# Reading a nanobody interface with YncA, swap by swap

The target is YncA, an N-acyltransferase from Legionella, and the sequence used here may be a single domain of it.

Target sequence: MLDFKLREATLQDWPQILSIYNYYIVNTVFNFELQTYCLSSRAAWFENFQEGSPYQLLIIVDKQNTVIGYAATTPFNPVTGYHTSFNVSVYCHPEFIGLGLGTHLLNELIERNTYSSMAHRLYAGITIPNDSSMNLFQKFNFVKVAHFTDVGYKFDRYWDVVWFERCI

Starting nanobody (VHH): QLQLVESGGGLVQAGGSLRLSCTASGRALFMGWFRQGPGKEREFVARIEVKDGSTYYADSVKGRFTISRDNAKNTLYLQMNSLKSEDTAVYYCAALYSVNGNRLRFYLSWGKGTRVTVSS

The two are predicted to dock like this:
């Protein structure tokens, strides 16, 4: 039996969160990053989660504080008129895929953003095919609002991205 | 602690069918099937969400396997059709659950597994 806890990430968790992200950079089209990060090159992204920030970084950890999944809200776009629109991302440690951890992460992330009232809209961009991610977001009342054809280039081919939107 | 007991494994010819069962001692949030083939890591097969019945499948089994659950018997099923030699594995039932309605703490329980061997 494994024991998991959902909580906010702290500085001590950043290396493991980055390791998960780098796995997906190298092995998937779930994002269009073409090069992996080290902590220093990812520092600006982690600065989104400083105390007082409207953005959140949630993790699920085991008893040894091994990070098995994370979810984040980040700026949808850096132009200041977009400050009420948040991007949502959810990543699961590759050895823990299929356990429904994304559901728990996304549920808690949405509840916290509902209480904080800092976001007006939530967005998720999903490279297709990805039925698992699409089903997850649809379950939480995200609706497809855009389909960009051949918008990403990775692994020597073009990929479509669909965008999902939720009122909050 | 939630207990999980699998049954229904066995030897089957390629192209055949087999139905696995997993009885749970308590209510889960999610229940699923994973498998581990010879010399391979454990991999996801199928999952069902207990609350609303939503199902999820690995690409390698879509269209051939069906996950279902009997609420009255608290039993999870995996119907495996069109079996292939690469489906040979020990199949494990897994459940994710919480205690006392805690949304911030979860437990993962595994069954002992049931062996499926697909002969050509």
């Amino acid at each position: 039996m494994l024991d998991f806890k959902l909580r906010e990430a702290t500085l001590q968790d950043w290396p493991q969160i980055l390791s998960i992200y780098n796995y997906y950079i190298v092995n998937t089209v779930f994002n269009f990053e073409l090069q992996t990060y080290c902590l220093s090159s990812r520092a600006a992204w982690f600065e989104n989660f400083q105390e007082g920030s409207p953005y959140q970084l949630l993790i699920i950890v085991d008893k040894q504080n091994t990070v098995i999944g994370y979810a984040a809200t980040t700026p949808f776009n850096p132009v200041t008129g977009y400050h009420t629109s948040f991007n949502v991302s959810v990543y699961c440690h590759p050895e823990f895929i299929g356990l429904g951890l994304g559901t728990h992460l996304l549920n808690e992330l949405i509840e916290r953003n509902t209480y904080s009232s800092m976001a007006h809209r939530l967005y998720a961009g999903i490279t297709i095919p990805n039925d698992s991610s699409m089903n997850l977001f649809q379950k939480f009342n995200f609706v497809k609002v855009a389909h960009f054809t051949d918008v990403g280039y990775k692994f020597d081919r073009y990929w479509d991205v669909v965008w999902f939107e939720r009122c909050i | 602690q939630l207990q999980l007991v699998e049954s229904g494994g066995g030897l089957v010819q390629a192209g055949g069918s087999l139905r696995l069962s997993c009885t749970a001692s308590g209510r889960a949030l999610f229940m699923g099937w994973f498998r581990q083939g010879p010399g391979k890591e454990r991999e996801f097969v199928a999952r069902i969400e207990v609350k609303d019945g939503s199902t999820y499948y690995a690409d390698s089994v879509k269209g051939r396997f069906t996950i279902s659950r009997d609420n009255a018997k608290n039993t999870l099923y995996l119907q495996m059709n069109s079996l292939k030699s690469e489906d040979t594995a020990v199949y494990y039932c897994a459940a994710l659950y919480s205690v006392n309605g805690n949304r911030l703490r979860f437990y993962l329980s595994w069954g002992k597994g049931t062996r499926v061997t697909v002969s050509s």

The site on the target includes an N-terminal strand from Leu2 to Leu6, a loop around Gly98 and Leu99, and a helix carrying His104 and Glu108, with Lys139 on another helix. Numbering runs sequentially along each chain and follows no antibody scheme.

All structures here are computed, and every verdict on binding is a prediction from a modeled interface, with nothing measured. Each variant makes its swaps in the best design so far and is compared with it.

## R105I/Y107F

The binder's Arg105 forms a salt bridge with target Asp3, while its Tyr107 rests against target Met1 and Asp3. What happens when they become isoleucine and phenylalanine?

The pair is predicted to be harmless but brings no gain, so the starting design stays. Binder Phe107 keeps the same partners, while Ile105 gives up the bridge and only grazes target Phe4. Either both swaps matter little or their effects cancel.

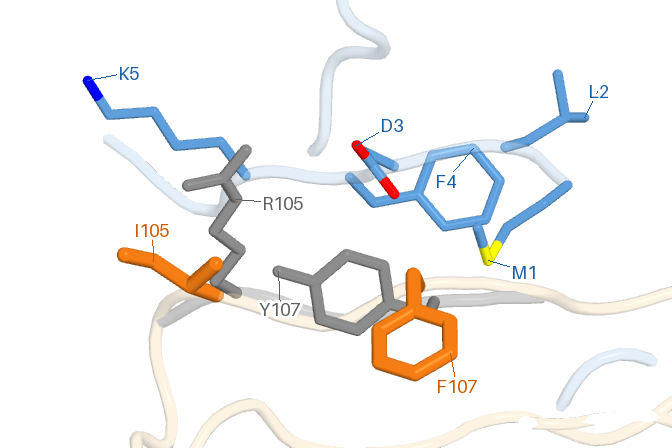
R105I/Y107F beside target Met1 through Lys5, with old side chains in gray, new ones in orange and target residues in blue. Each close-up shows one of several predicted models, with close polar atoms joined by dashes; the description keeps to bonds found in a majority of the models.

## D52Q/L104W

Binder Asp52 just brushes target Lys139. Binder Leu104 pairs its backbone with target Leu6 and leans on that residue and Glu108. How do glutamine at 52 and tryptophan at 104 fare?

This variant is predicted to be harmful and is set aside. Binder Trp104 keeps the backbone pairing and hydrogen-bonds to target Glu108, but binder Arg47 loses its hydrogen bond to the backbone of target Gly98. That loss may outweigh the new bond, though either swap could be responsible.

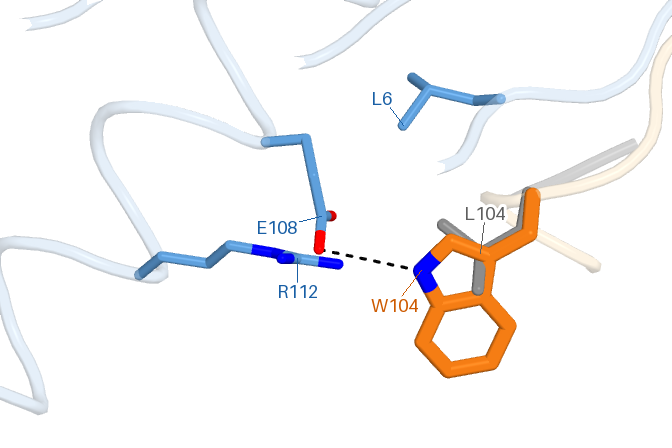
L104W with target Leu6, Glu108 and Arg112.

## L108W

Binder Leu108 pairs its backbone with target Leu2 and nestles among the target's Leu2, Phe4 and Leu99. What does tryptophan do in this hydrophobic patch?

The swap is predicted to be harmful, and leucine stays. The variant cannot be placed reliably on the target, so its contacts are unknown. Tryptophan is plausibly too bulky for the space.

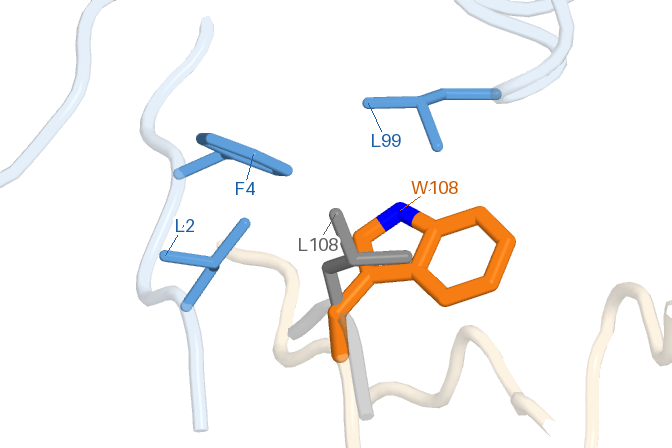
L108W among target Leu2, Phe4 and Leu99.

## Y107F

Binder Tyr107 lies against target Met1 and Asp3. What if the only change is to remove its hydroxyl?

Alone, Y107F is predicted to be helpful, and this variant becomes the best design so far. The ring touches the same residues, so the contacts do not explain the gain. Perhaps the hydroxyl costs something to shield from water and earns nothing back. The comparison also suggests that R105I offsets this benefit in the first variant.

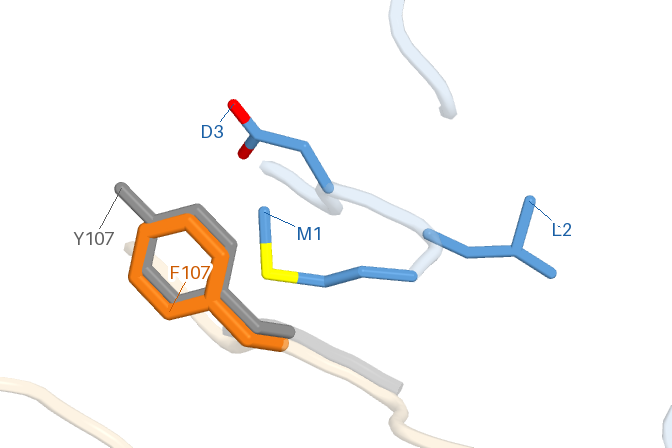
Y107F next to target Met1, Leu2 and Asp3.

## R105D

Binder Arg105 pairs with the negative charge of target Asp3. How does the design respond if position 105 turns negative too?

The reversal is predicted to be harmless, and with nothing gained, arginine is kept. Binder Asp105 makes only glancing contact with target Phe4 and Lys5. The salt bridge seems dispensable, so its loss alone is unlikely to explain the apparent cost of isoleucine here.

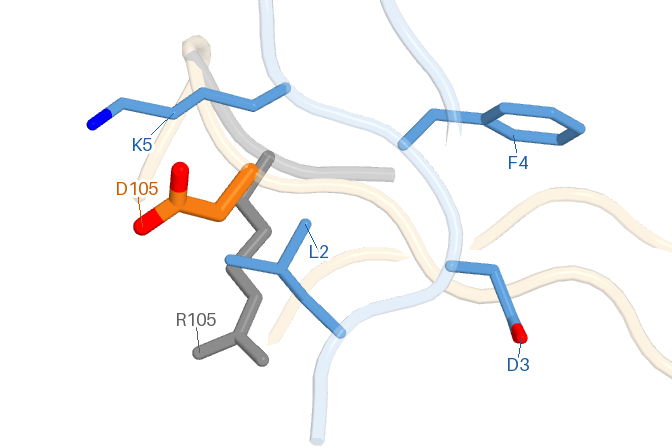
R105D alongside target Leu2 through Lys5.

## R103D/L108I

Binder Arg103 forms a salt bridge with target Glu108, and binder Leu108 sits among target Leu2, Phe4 and Leu99. What comes of aspartate at 103 with isoleucine at 108?

Together they are predicted to be very harmful, and neither is kept. No dependable binding arrangement emerges. Aspartate could repel target Glu108, and isoleucine, which branches nearer the backbone, could fit the patch poorly. This variant cannot separate the two effects.

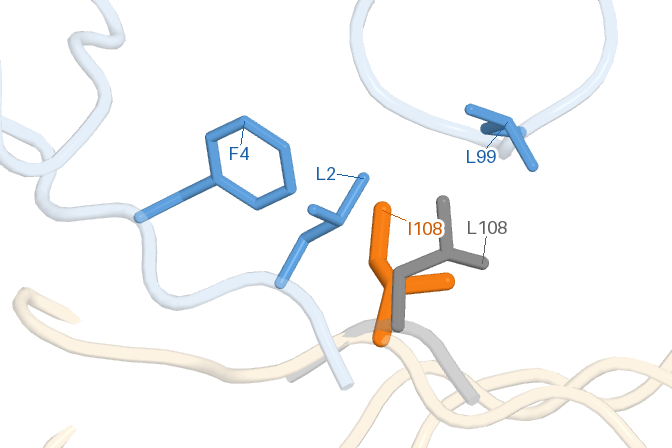
L108I with target Leu2, Phe4 and Leu99.

## F30Q/Y56S

In the best design so far, binder Phe30 covers target Gly100, Thr103 and His104, while binder Tyr56 skims target Asn135 and Lys139. What if both rings give way to polar side chains?

The change is predicted to be very harmful, so both rings remain. The modeled complex is too uncertain to show new contacts. Losing Phe30 is the likelier cause because it has more packing to lose, but neither swap is tested alone.

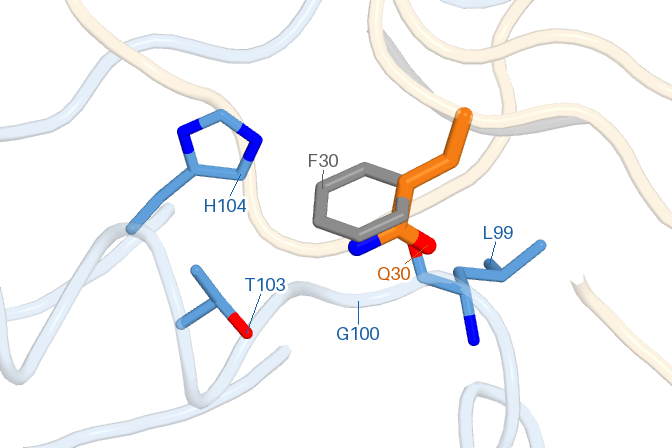
F30Q overlaid on the earlier design's pose, near target Leu99, Gly100, Thr103 and His104.

## F107W

Binder Phe107 rests on target Met1 and Asp3. How does a larger aromatic side chain do there?

Tryptophan is predicted to be very harmful, and phenylalanine stays. With no trustworthy placement to inspect, the reason is a guess: the double ring may crowd the start of the target's strand.

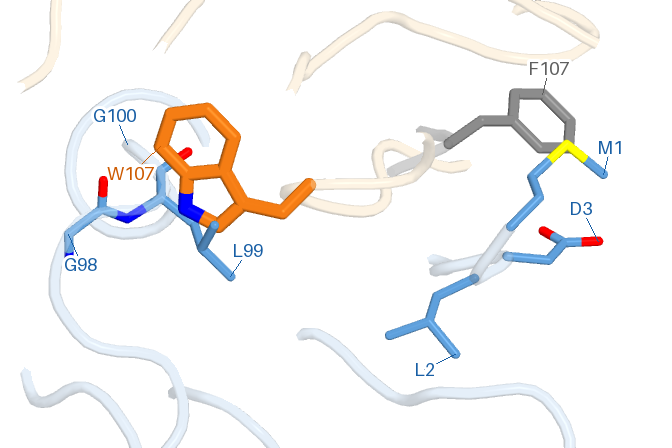
F107W superimposed on the earlier design's pose, with target Met1 through Asp3 and Gly98 through Gly100.

## Y56F/L108D

Binder Tyr56 lightly touches target Asn135 and Lys139, whereas binder Leu108 presses against target Leu2, Phe4 and Leu99. What follows when the first loses its hydroxyl and the second becomes aspartate?

This pair is predicted to be very harmful and is dropped. The binder's position is left unresolved. Burying a charge among hydrophobic side chains is usually costly, which points to L108D, although Y56F may contribute.

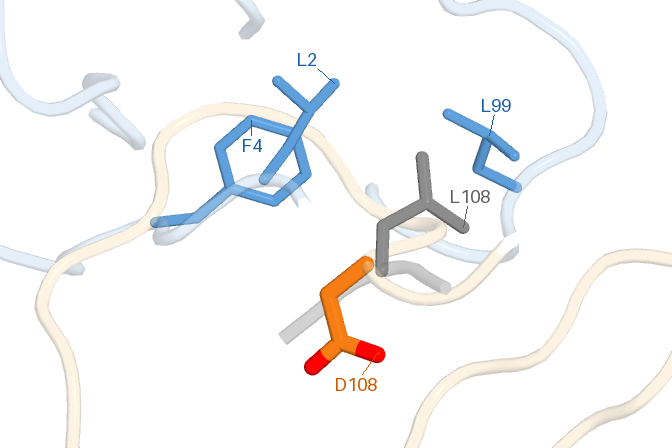
L108D placed on the earlier design's pose, among target Leu2, Phe4 and Leu99.

## Y56Q/L108N

The same binder residues change again, Tyr56 near target Lys139 and Leu108 in the hydrophobic patch. What do uncharged amides do in their place?

These swaps too are predicted to be very harmful and are not carried forward. Again there is no reliable complex. Every variant that replaces binder Leu108 fares worse, suggesting that the patch needs both leucine's shape and its hydrophobicity, though only L108W tests the position alone.

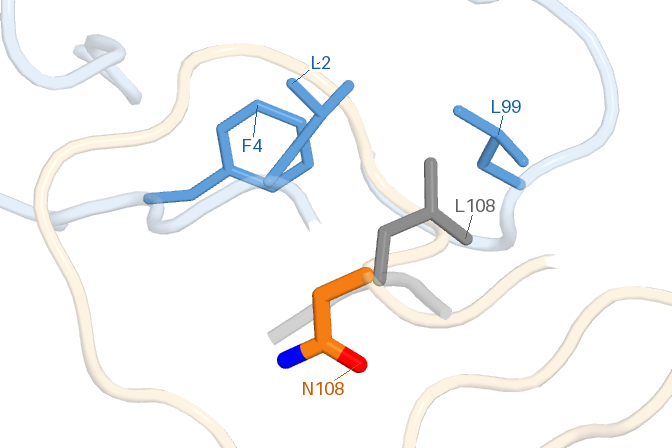
L108N mapped onto the earlier design's pose, with target Leu2, Phe4 and Leu99.

## F106G/S109M

Binder Phe106 pairs its backbone with target Phe4 and contacts the target's Phe4, Leu6 and His104. Binder Ser109 scarcely reaches target Met1. What is the effect of glycine at 106 and methionine at 109?

The combination is predicted to be very harmful and is discarded. Its fit on the target cannot be established. Glycine removes the side chain and makes the backbone more flexible, which could loosen the strand pairing. Methionine's share is unknown.

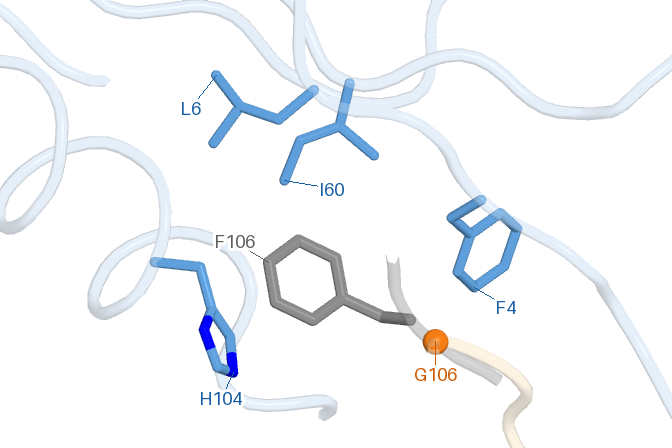
F106G overlaid on the earlier design's pose, near target Phe4, Leu6, Ile60 and His104.

## L104D/F107S

Binder Leu104 lies against target Leu6 and Glu108, and binder Phe107 against target Met1 and Asp3. How do aspartate and serine compare with these hydrophobic residues?

They are predicted to be harmful, leaving the best design so far unchanged. Binder Asp104 keeps the backbone pairing and forms a salt bridge with target Arg112, but sits near the like charge of target Glu108. Binder Ser107 retains its neighbors and hydrogen-bonds to target Asp3, while binder Arg105 loses its bridge to that residue and settles against target Lys5. Repulsion and reduced hydrophobic surface may outweigh the new polar contacts.

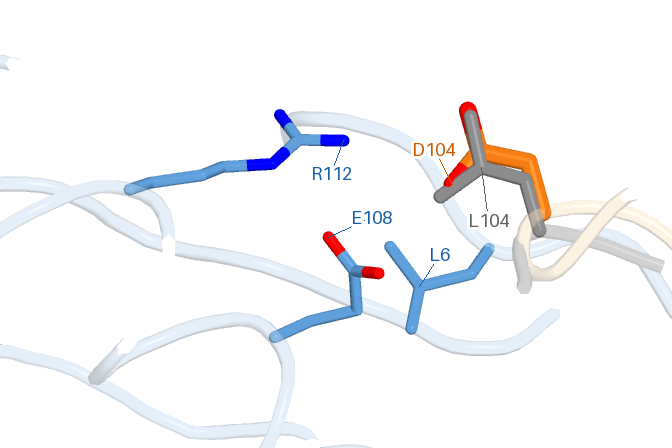
L104D with target Leu6, Glu108 and Arg112.

## F30Y/R103K

Binder Phe30 contacts target Gly100, Thr103 and His104, and binder Arg103 bridges to target Glu108. What happens when each becomes a close chemical relative?

The swaps are predicted to be harmless, but offer no advantage and are not adopted. Binder Tyr30 still covers target Gly100 and Thr103, though no longer His104. Binder Lys103 bridges to target Glu108 and Glu111 and makes a backbone hydrogen bond to target His104, and binder Tyr56 now rests on target Asn135. Keeping a ring and a positive charge seems to preserve what matters.

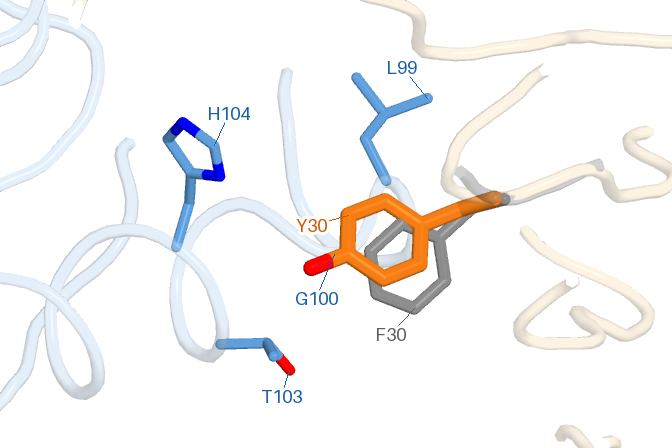
F30Y beside target Leu99, Gly100, Thr103 and His104.

## E49D/F106L

Binder Glu49 lies against target Lys139 and forms a salt bridge with it. Binder Phe106 touches target Phe4, Leu6 and His104. What if both shrink while keeping their character?

This variant is predicted to be very helpful and becomes the best design so far. Binder Asp49 keeps the bridge, and Leu106 keeps its backbone pairing and its contact with target Phe4 and His104. Elsewhere, the binder's Arg47 gains contact with target Leu99, its Leu96 meets target Leu101, and its Ser54 hydrogen-bonds to target Lys139, while its Leu104 leaves target Glu108. Smaller side chains may let the surfaces settle closer, but the credit belongs to the pair.

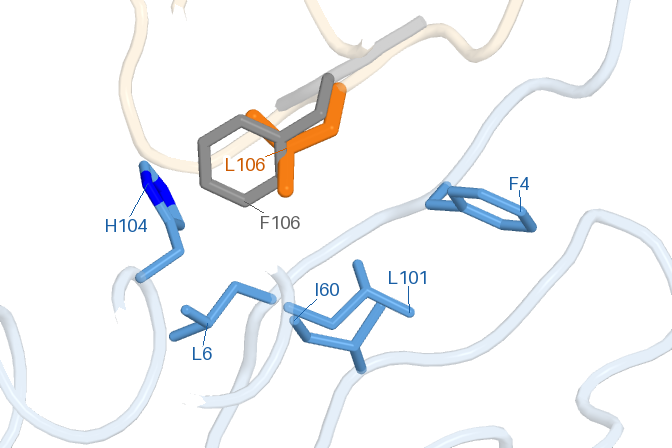
F106L amid target Phe4, Leu6, Ile60, Leu101 and His104.

## S98T/L104Y

Binder Ser98 has no lasting contact with the target, and binder Leu104 now touches only target Leu6. What do threonine and tyrosine bring?

The pair is predicted to be helpful, and both swaps are carried forward. Binder Tyr104 keeps the contacts with target Leu6 and adds packing and a hydrogen bond to target Glu108, though binder Arg103 stops leaning on target His104. Binder Thr98 still finds no steady partner, so tyrosine is the likelier contributor, but it is not tested alone. Tryptophan makes a similar hydrogen bond in a variant that fares worse, so overall fit probably matters too.

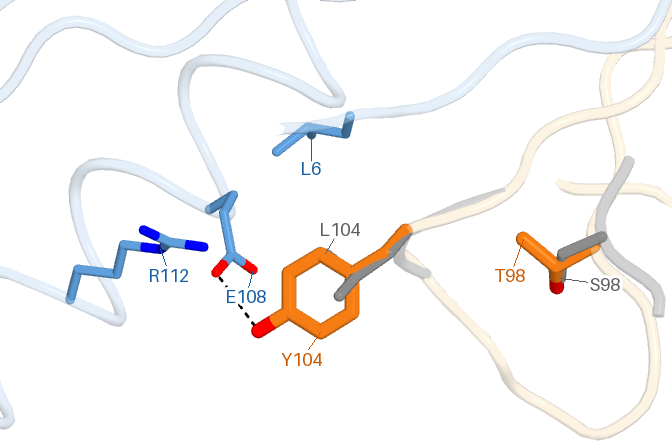
S98T/L104Y with target Leu6, Glu108 and Arg112.

## D49E/F107S

Binder Asp49 bridges to target Lys139, and binder Phe107 covers target Met1 and Asp3. What results from restoring glutamate at 49 and placing serine at 107?

The variant is predicted to be harmful and is not kept. Binder Glu49 retains the bridge. Binder Ser107 trades the ring's packing for hydrogen bonds to target Asp3 and the backbone of target Leu2, and binder Arg105 loses its salt bridge. Both variants containing F107S fare worse, hinting that polar bonds do not replace the ring, although each carries a second swap.

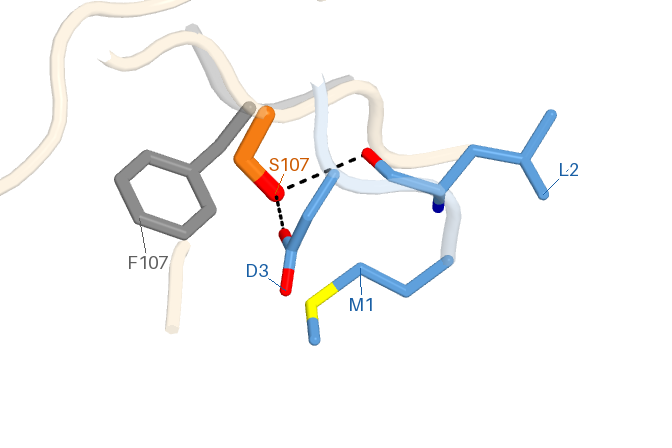
F107S next to target Met1, Leu2 and Asp3.

## What YncA wants from a binder

The best design overall carries E49D/S98T/L104Y/F106L/Y107F and is predicted to bind far better than the start.

Final sequence: QLQLVESGGGLVQAGGSLRLSCTASGRALFMGWFRQGPGKEREFVARIDVKDGSTYYADSVKGRFTISRDNAKNTLYLQMNSLKSEDTAVYYCAALYTVNGNRYRLFLSWGKGTRVTVSS

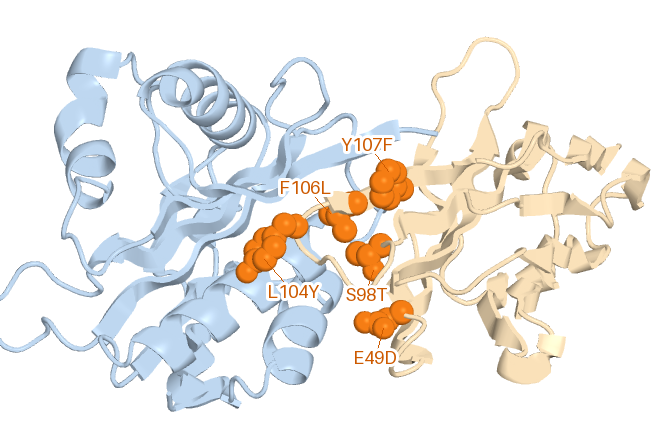
The whole final complex, with the target in pale blue, the binder in pale orange and the side chains that differ from the start as orange spheres.

The predictions favor a binder that runs a strand alongside the target's, with binder positions 104, 106 and 108 pairing their backbones with target Leu6, Phe4 and Leu2. On that binder strand they favor leucine at 108 and phenylalanine at 107, each supported by single swaps. Leucine at 106 and tyrosine at 104 are favored as parts of paired changes.

Around the strand, the favored binder has an aromatic ring at 30 against target Gly100 and Thr103, a positive residue at 103 facing target Glu108, and a short acid at 49 facing target Lys139. Its Phe34, Phe44 and Arg47 cover the target loop at Gly98, though no swap tests them. The charge at binder position 105 appears to matter little.

The predictions argue against bulky or polar residues at binder position 108 and against tryptophan at 107. With less certainty, they also disfavor serine at 107, glycine at 106, glutamine at 30, and acids at 103 or 104 near target Glu108. Across these variants, well-sized hydrophobic side chains are a better guide to predicted binding than added hydrogen bonds or salt bridges.